The surface that the binder covers has two kinds of chemistry. One part is a hydrophobic face, built from leucine, isoleucine and valine side chains on several helices. The other is a polar stretch where a loop runs into a helix, offering exposed backbone groups, an aspartate and a pair of arginines. Both belong to a helix-turn-helix protein from Bacillaceae, and the sequence used here may be a single domain of it.

The target sequence is: MELGTTLRRMRRNAGYSQEFFSEKMHMSRSNISKLESNKLDIRGRDLIRWAQETNSQDILIALVCNVDVASAGQMIADTLQSVGTILLGGLI

The starting design, a helical minibinder of 86 residues, is: SPPEQAFPVAALVLAIQAKSVGVDPEIRKELMERIQKAAEAGDYLDGVRGKKELMEEIMKHSDQPEVYKEDAEFLDRMEAIFKAAQ

Co-folded model of the target and the binder:
């Protein structure tokens, strides 16, 4: 699966341009473009931050499950959402 | 981030990265099951070792292994911490 297509969808769903998002992520606009076109592999920390800044934790969970039993996917989703909420910071 | 907050998120992130670089689905499934069982048992050392194996698979499949070097080193440090805590 092309992860960069999903990263782009996350950013676009949040309504962010690449330029604005590069400032939120503290990355160059060029690196945002390369990540979204699969020309650059994403660091784990940056993937977490991408999900946080676009409020797209549910999409990360969907990417993992190629063994999709809906109940198993929901249990993983609930766990990740709890951890994601903590990582997104103190407003929650 | 605190190690306990990073543990389950790190496993999910590794699974996503492994899928994106083309690690074999059977290998991804086996290692994720190992990590999950380690978590259920409270076996943090084996959990980190499972994550390290998944990271090794990622770096083997990626044409940009340097992207993962910092995270691989973090996993080495976490293993040392959990090993010392036994």

All structures and binding outcomes described here are computed, and none is measured.

At the start, the binder's first helix lies along the hydrophobic face. Its V9, L12 and V13 make nonpolar contacts, and its I16 sits among target L3, L47, L60, L63 and V64. Binder Q17 hydrogen-bonds to the backbone of target I42. Binder S62, Q64 and Y68 gather around target D41, while E70 and D71, on the binder's fourth helix, form salt bridges with the target's arginines. Each round is compared with the working design, the best one found up to that point.

Round 1 makes the edits Q5→L, V9→A and Y68→F, and computed binding goes down. In the first helix, alanine loses the valine's contacts with target I48 and V83, and position 5 loses a faint touch on target L87. In the fourth, phenylalanine still lies against target D41 but lacks the hydroxyl that hydrogen-bonded to it. The binder also shifts, loosening other contacts with D41. Either the lost packing or the lost hydrogen bond could be responsible, and the starting design stays.

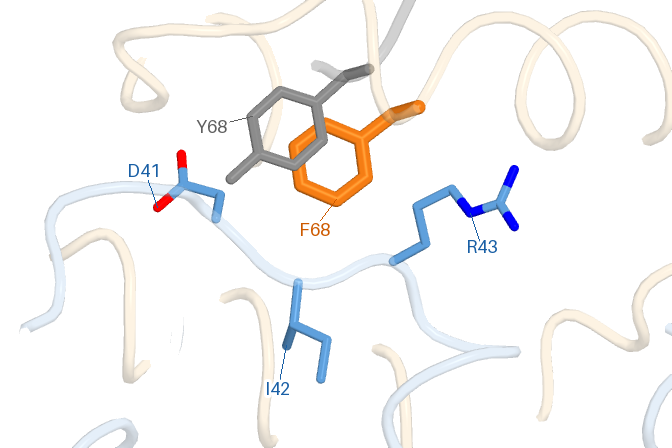
Y68→F beside target D41, I42 and R43, with the old side chain in gray, the new one in orange and target residues in blue. Each close-up shows one of several predicted models, with close polar atoms joined by dashes; only those that persist from model to model count as bonds in the text.

Round 2 pairs L12→A with E40→K, and the modelled interaction gets stronger. The first-helix leucine rested against target V64 and L80, whereas alanine only grazes V64. Position 40, in the second helix, has no lasting contact with either side chain. The binder settles differently, and its V67 now reaches target I42. A smaller residue at position 12 may let the helix seat better, although this round cannot separate the edits. Both enter the working design.

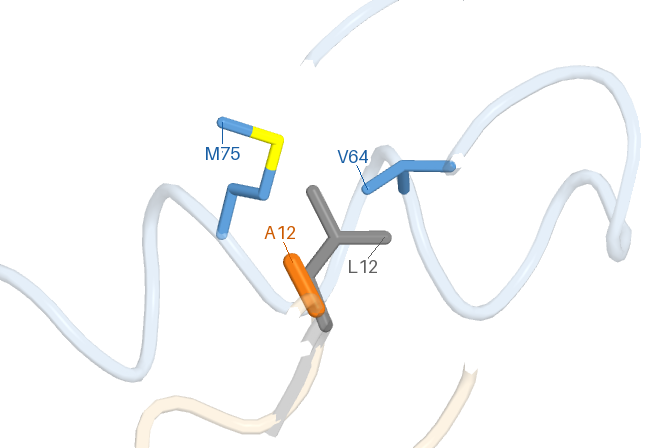
L12→A near target V64 and M75, with the earlier binder overlaid on the new pose.

In round 3, Q17→H, Y44→L and D71→N make the design far less likely to bind, by the model. The variant cannot be placed reliably, so only the old contacts offer clues. In the working design, binder Q17 and D71 hydrogen-bond to the backbone of target I42 and G44 respectively, while third-helix Y44 has no stable contact. Bonds to backbone demand precise geometry, which the replacements may not supply, though an effect of Y44→L on the binder's fold is also possible. None is kept.

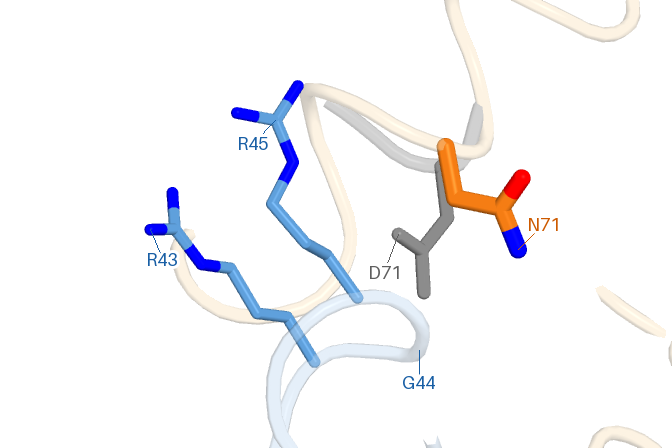
D71→N with target R43, G44 and R45, the variant superimposed on the earlier pose.

Round 4 brings E4→Y, I16→W and Y68→K, and computed binding falls steeply. No trustworthy arrangement of the complex emerges. Binder E4 had no regular partner, but I16 filled the hydrophobic cluster around target L3, L47 and L60, where tryptophan is plausibly too bulky. Lysine at 68 could in principle pair with target D41, yet it gives up the ring and hydroxyl that met that residue. The blame cannot be divided, and all three edits are dropped.

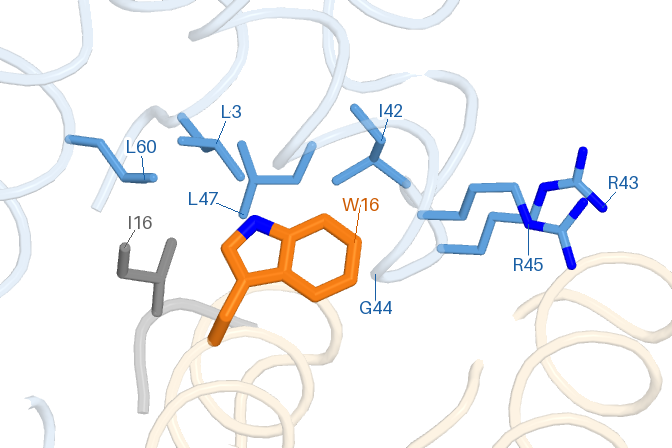
I16→W overlaid on the earlier pose, among target residues including L3, I42, L47 and L60.

Round 5, with S20→V and Q64→R, ranks far lower and is set aside. The model has no dependable placement for it. The first-helix serine sat against target L3, where a branched valine may be crowded. The loop glutamine hydrogen-bonded to the backbone of target K39 and D41 and lay along L40. Arginine is longer and would bring positive charge near target K39, so either edit could spoil the fit.

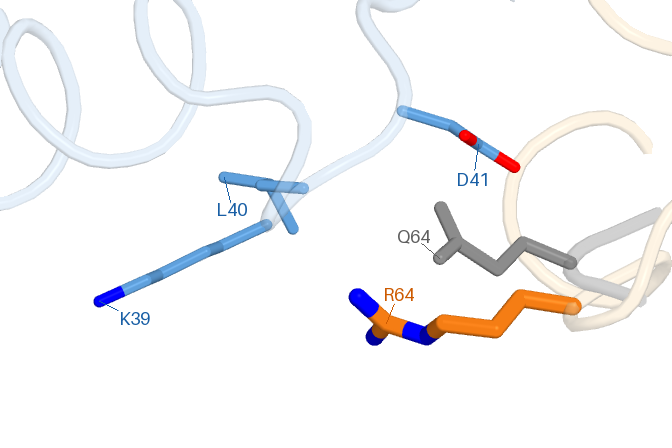
Q64→R next to target K39, L40 and D41.

Round 6 combines L14→V, Q36→A and F74→Y, which together are predicted to improve binding. None of the original residues held a steady contact. Afterwards the binder shifts, and A36 on its second helix meets target A72 and M75, while V14 and Y74 remain without a partner. Trading a long polar side chain for a methyl group may let that helix approach a nonpolar patch, but the alanine is not tested alone. All three edits are carried forward.

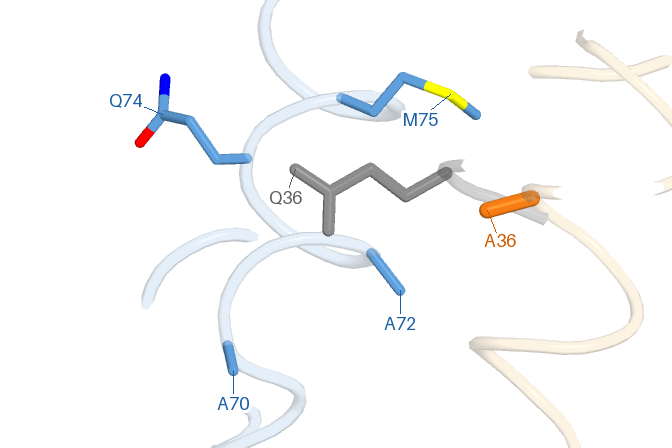
Q36→A with target A70, A72, Q74 and M75.

Round 7 makes the single edit K51→M, and computed binding goes up. Neither lysine nor methionine at this third-helix position engages the target. The new contacts appear on the second helix, where binder K29 meets target V69 and binder K40 meets target M75. The effect therefore seems indirect, perhaps because methionine alters how the binder's helices fit together. M51 joins the working design.

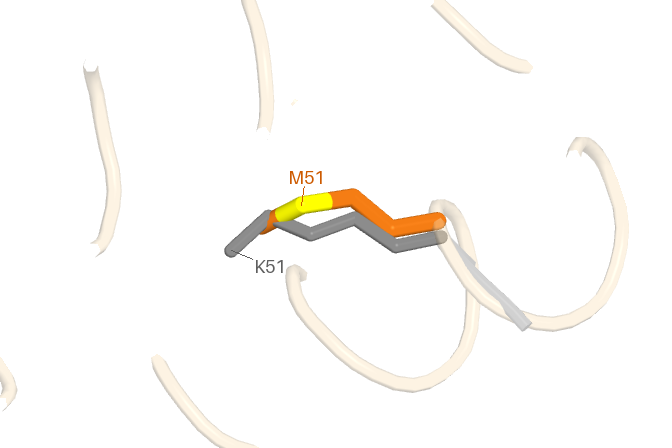
K51→M, with no target residue near enough to be drawn.

In round 8, V9→K and S62→M are predicted to impair binding severely. The variant's position on the target becomes uncertain. Binder V9 lay against target I48 and L80, a nonpolar setting in which burying a charge would be costly. Binder S62 gave a hydrogen bond to target D41 that a methionine side chain cannot provide. Each edit plausibly harms a different part of the interface, and neither is retained.

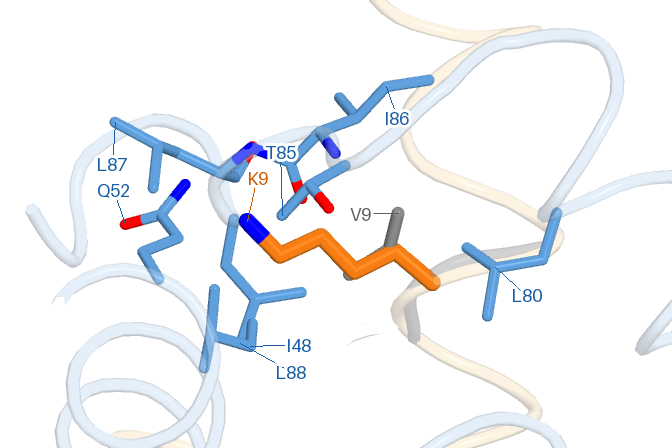
V9→K superimposed on the earlier pose, with target residues including I48, Q52, L80 and L87.

Round 9 restores an original residue with K40→E, and the ranking is about the same. Glutamate leans on target M75 as lysine did, while binder R28 trades a backbone hydrogen bond to target V67 for contact with D68. The sign of the charge at position 40 seems unimportant, which points to L12→A as the likelier source of the gain in round 2, although the design has changed since. The working design keeps K40.

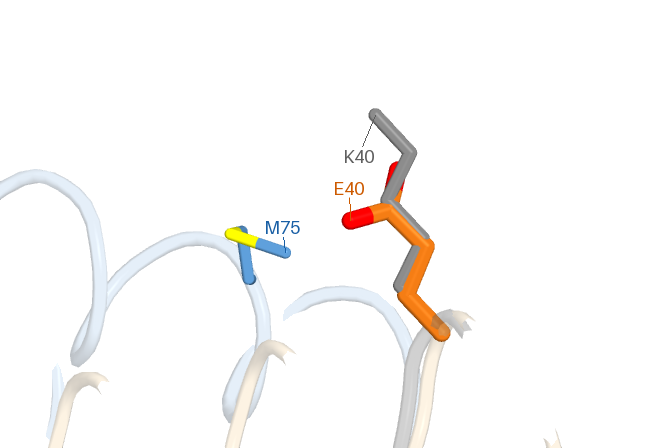
K40→E beside target M75.

Round 10 tries P8→F, and computed binding holds level. Proline, early in the first helix, touched target T79, and phenylalanine extends to M75 and L80 as well. Meanwhile binder Q5 loses target I86 and binder V13 loses target G44. The ring's gains may be offset by these losses along the same helix, so P8 stays.

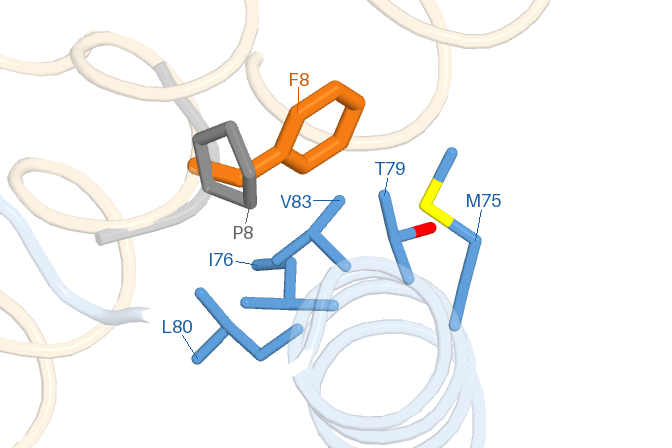
P8→F with target M75, I76, T79, L80 and V83.

With Y74→I in round 11, the design is about as likely to bind as before, by the model. The fourth-helix tyrosine by now rests on target L91, and isoleucine meets neighbouring I92 instead. Binder A6 picks up target L91, and binder M32 reaches target A72. The target's nonpolar tail appears to accept either side chain, and the edit is not adopted.

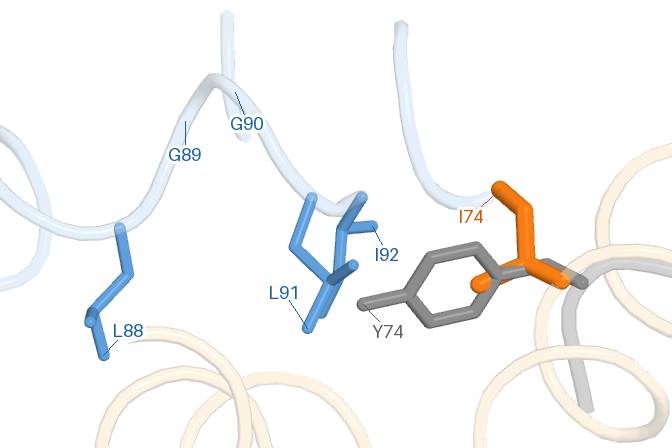
Y74→I alongside target L88 through I92.

Round 12 introduces R77→L and leaves the modelled interaction essentially unchanged. Neither residue at this fourth-helix site makes a lasting contact, which may be why removing the charge matters little. Elsewhere binder M32 gains target A72, while binder Q5 and V13 slip from target I86 and G44. R77 remains.

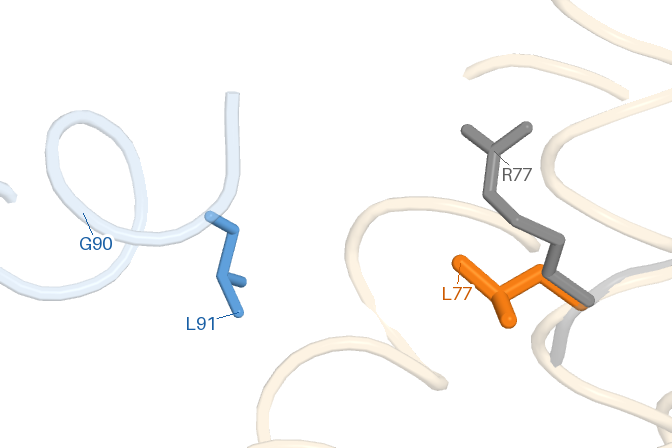
R77→L near target G90 and L91.

Round 13 shortens a side chain with E70→D, and computed binding scarcely moves. Glutamate formed salt bridges with target R43 and R45, whereas aspartate reaches only R43. The bridge to R45 thus appears dispensable, at least while the one to R43 survives. The working design retains E70.

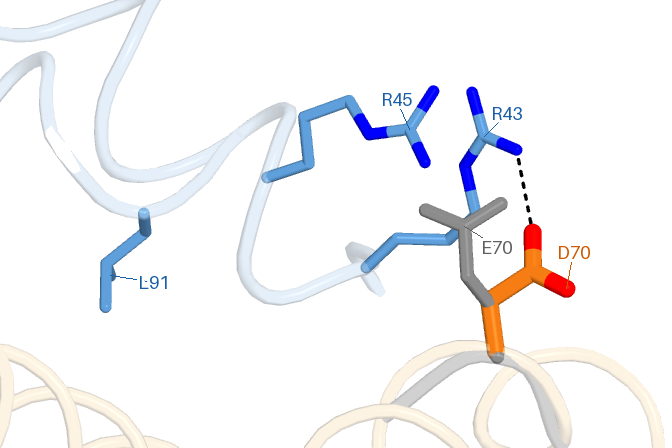
E70→D with target R43, R45 and L91.

Round 14 combines P8→F with H61→K and R77→K, and ranks level with the working design. Phenylalanine again spreads over target M75, T79 and L80, with the same losses along the first helix as in round 10. Positions 61 and 77 have no stable target contact before or after. The extra contact at position 8 again brings no predicted benefit, and the edits are left behind.

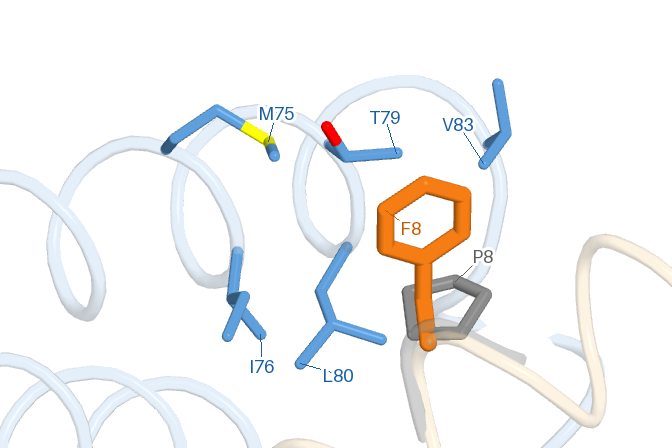
P8→F shown against target M75, I76, T79, L80 and V83.

In round 15, S20→A is predicted to make little difference to binding. Alanine touches target L3 just as serine does, so the hydroxyl seems unnecessary. This fits a site suited to small residues, though it does not reveal whether valine here or arginine at 64 caused the fall in round 5. S20 stays.

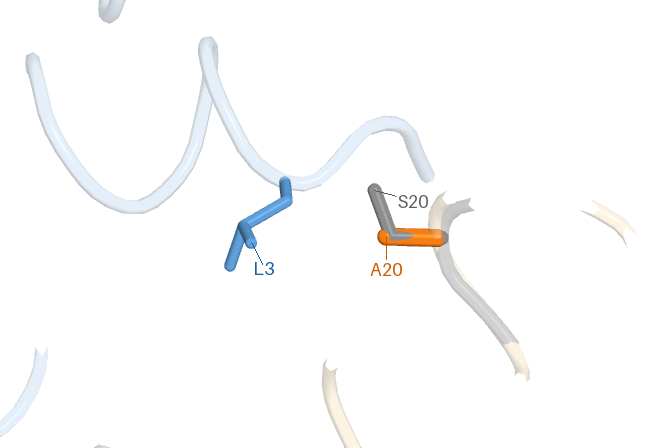
S20→A next to target L3.

Round 16 makes V67→A and E70→T in the fourth helix, and the modelled interaction gets weaker. Valine spanned target D41, I42 and R43, but alanine reaches only D41. Threonine loses both salt bridges and merely brushes target R43, which also loses its packing with binder D71. New contacts between the first helix and the target's tail do not compensate. Since round 13 tolerates losing the bridge to R45, the loosened hold around I42 and R43 is the likelier cause, through either edit or both. Neither is kept.

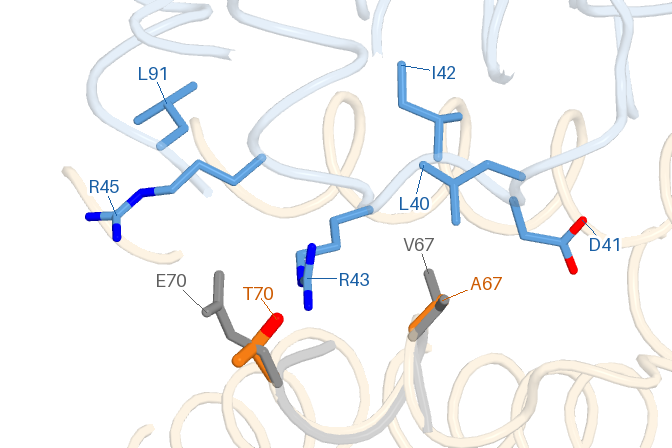
V67→A and E70→T with target L40, D41, I42, R43, R45 and L91.

Round 17 pairs Q5→E with Y74→M, and computed binding stays about where it was. Binder position 5 exchanges its contact with target I86 for glancing ones with V83 and L87. Methionine lies against target L88 as well as L91, and binder V9, R77 and M78 also engage the tail. Binder V13 loses target G44, however, and binder R28 loses its hydrogen bond to target V67. The contacts seem to be redistributed without net gain, and the working design is unchanged.

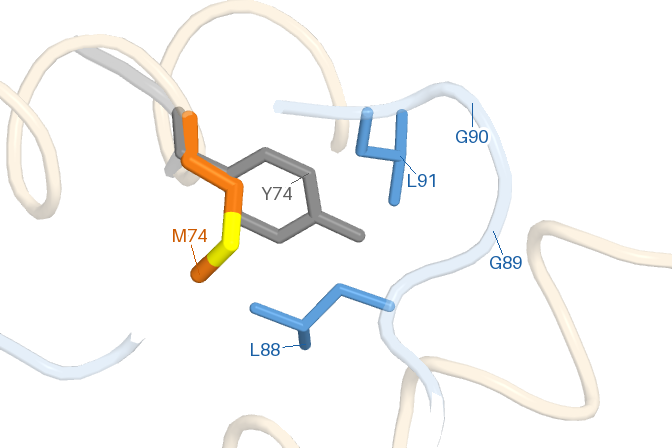
Y74→M beside target L88, G89, G90 and L91.

The best design overall is the one reached in round 7. It carries L12→A, L14→V, Q36→A, E40→K, K51→M and F74→Y, ranks far higher than the start, and has a confidently predicted interface.

Its sequence is: SPPEQAFPVAAAVVAIQAKSVGVDPEIRKELMERIAKAAKAGDYLDGVRGMKELMEEIMKHSDQPEVYKEDAEYLDRMEAIFKAAQ

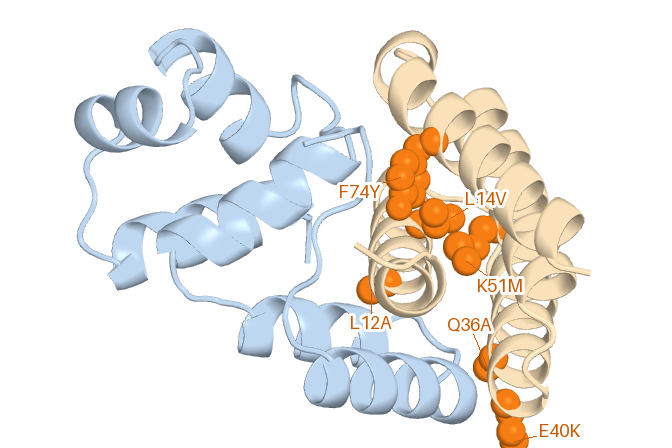
The whole final complex, with the target in pale blue, the binder in pale orange and side chains that differ from the start as orange spheres.

On the target's hydrophobic face, the predictions favor medium-sized aliphatic side chains at binder positions 9, 13 and 16, with small residues at 12 and 20. They also favor a design whose second helix lies close to target V69, A72 and M75, with alanine at binder position 36 and, away from the interface, methionine at 51. Along the polar stretch, the favored designs keep binder S62 and Y68 hydrogen-bonded to target D41, and binder Q17, Q64 and D71 bonded to the target's backbone. They hold target R43 with valine at binder position 67 and an acidic residue at 70. Much of this evidence comes from grouped edits, so it supports the pattern more firmly than any single residue.

The changes to avoid, by the model, are those that put charge or great bulk into the central hydrophobic contacts, or that strip hydrogen bonds and packing from target K39 through G44. Binder positions 8, 40, 74 and 77 tolerate the substitutions tried on the best design, but extra contact at these margins does not by itself raise computed binding.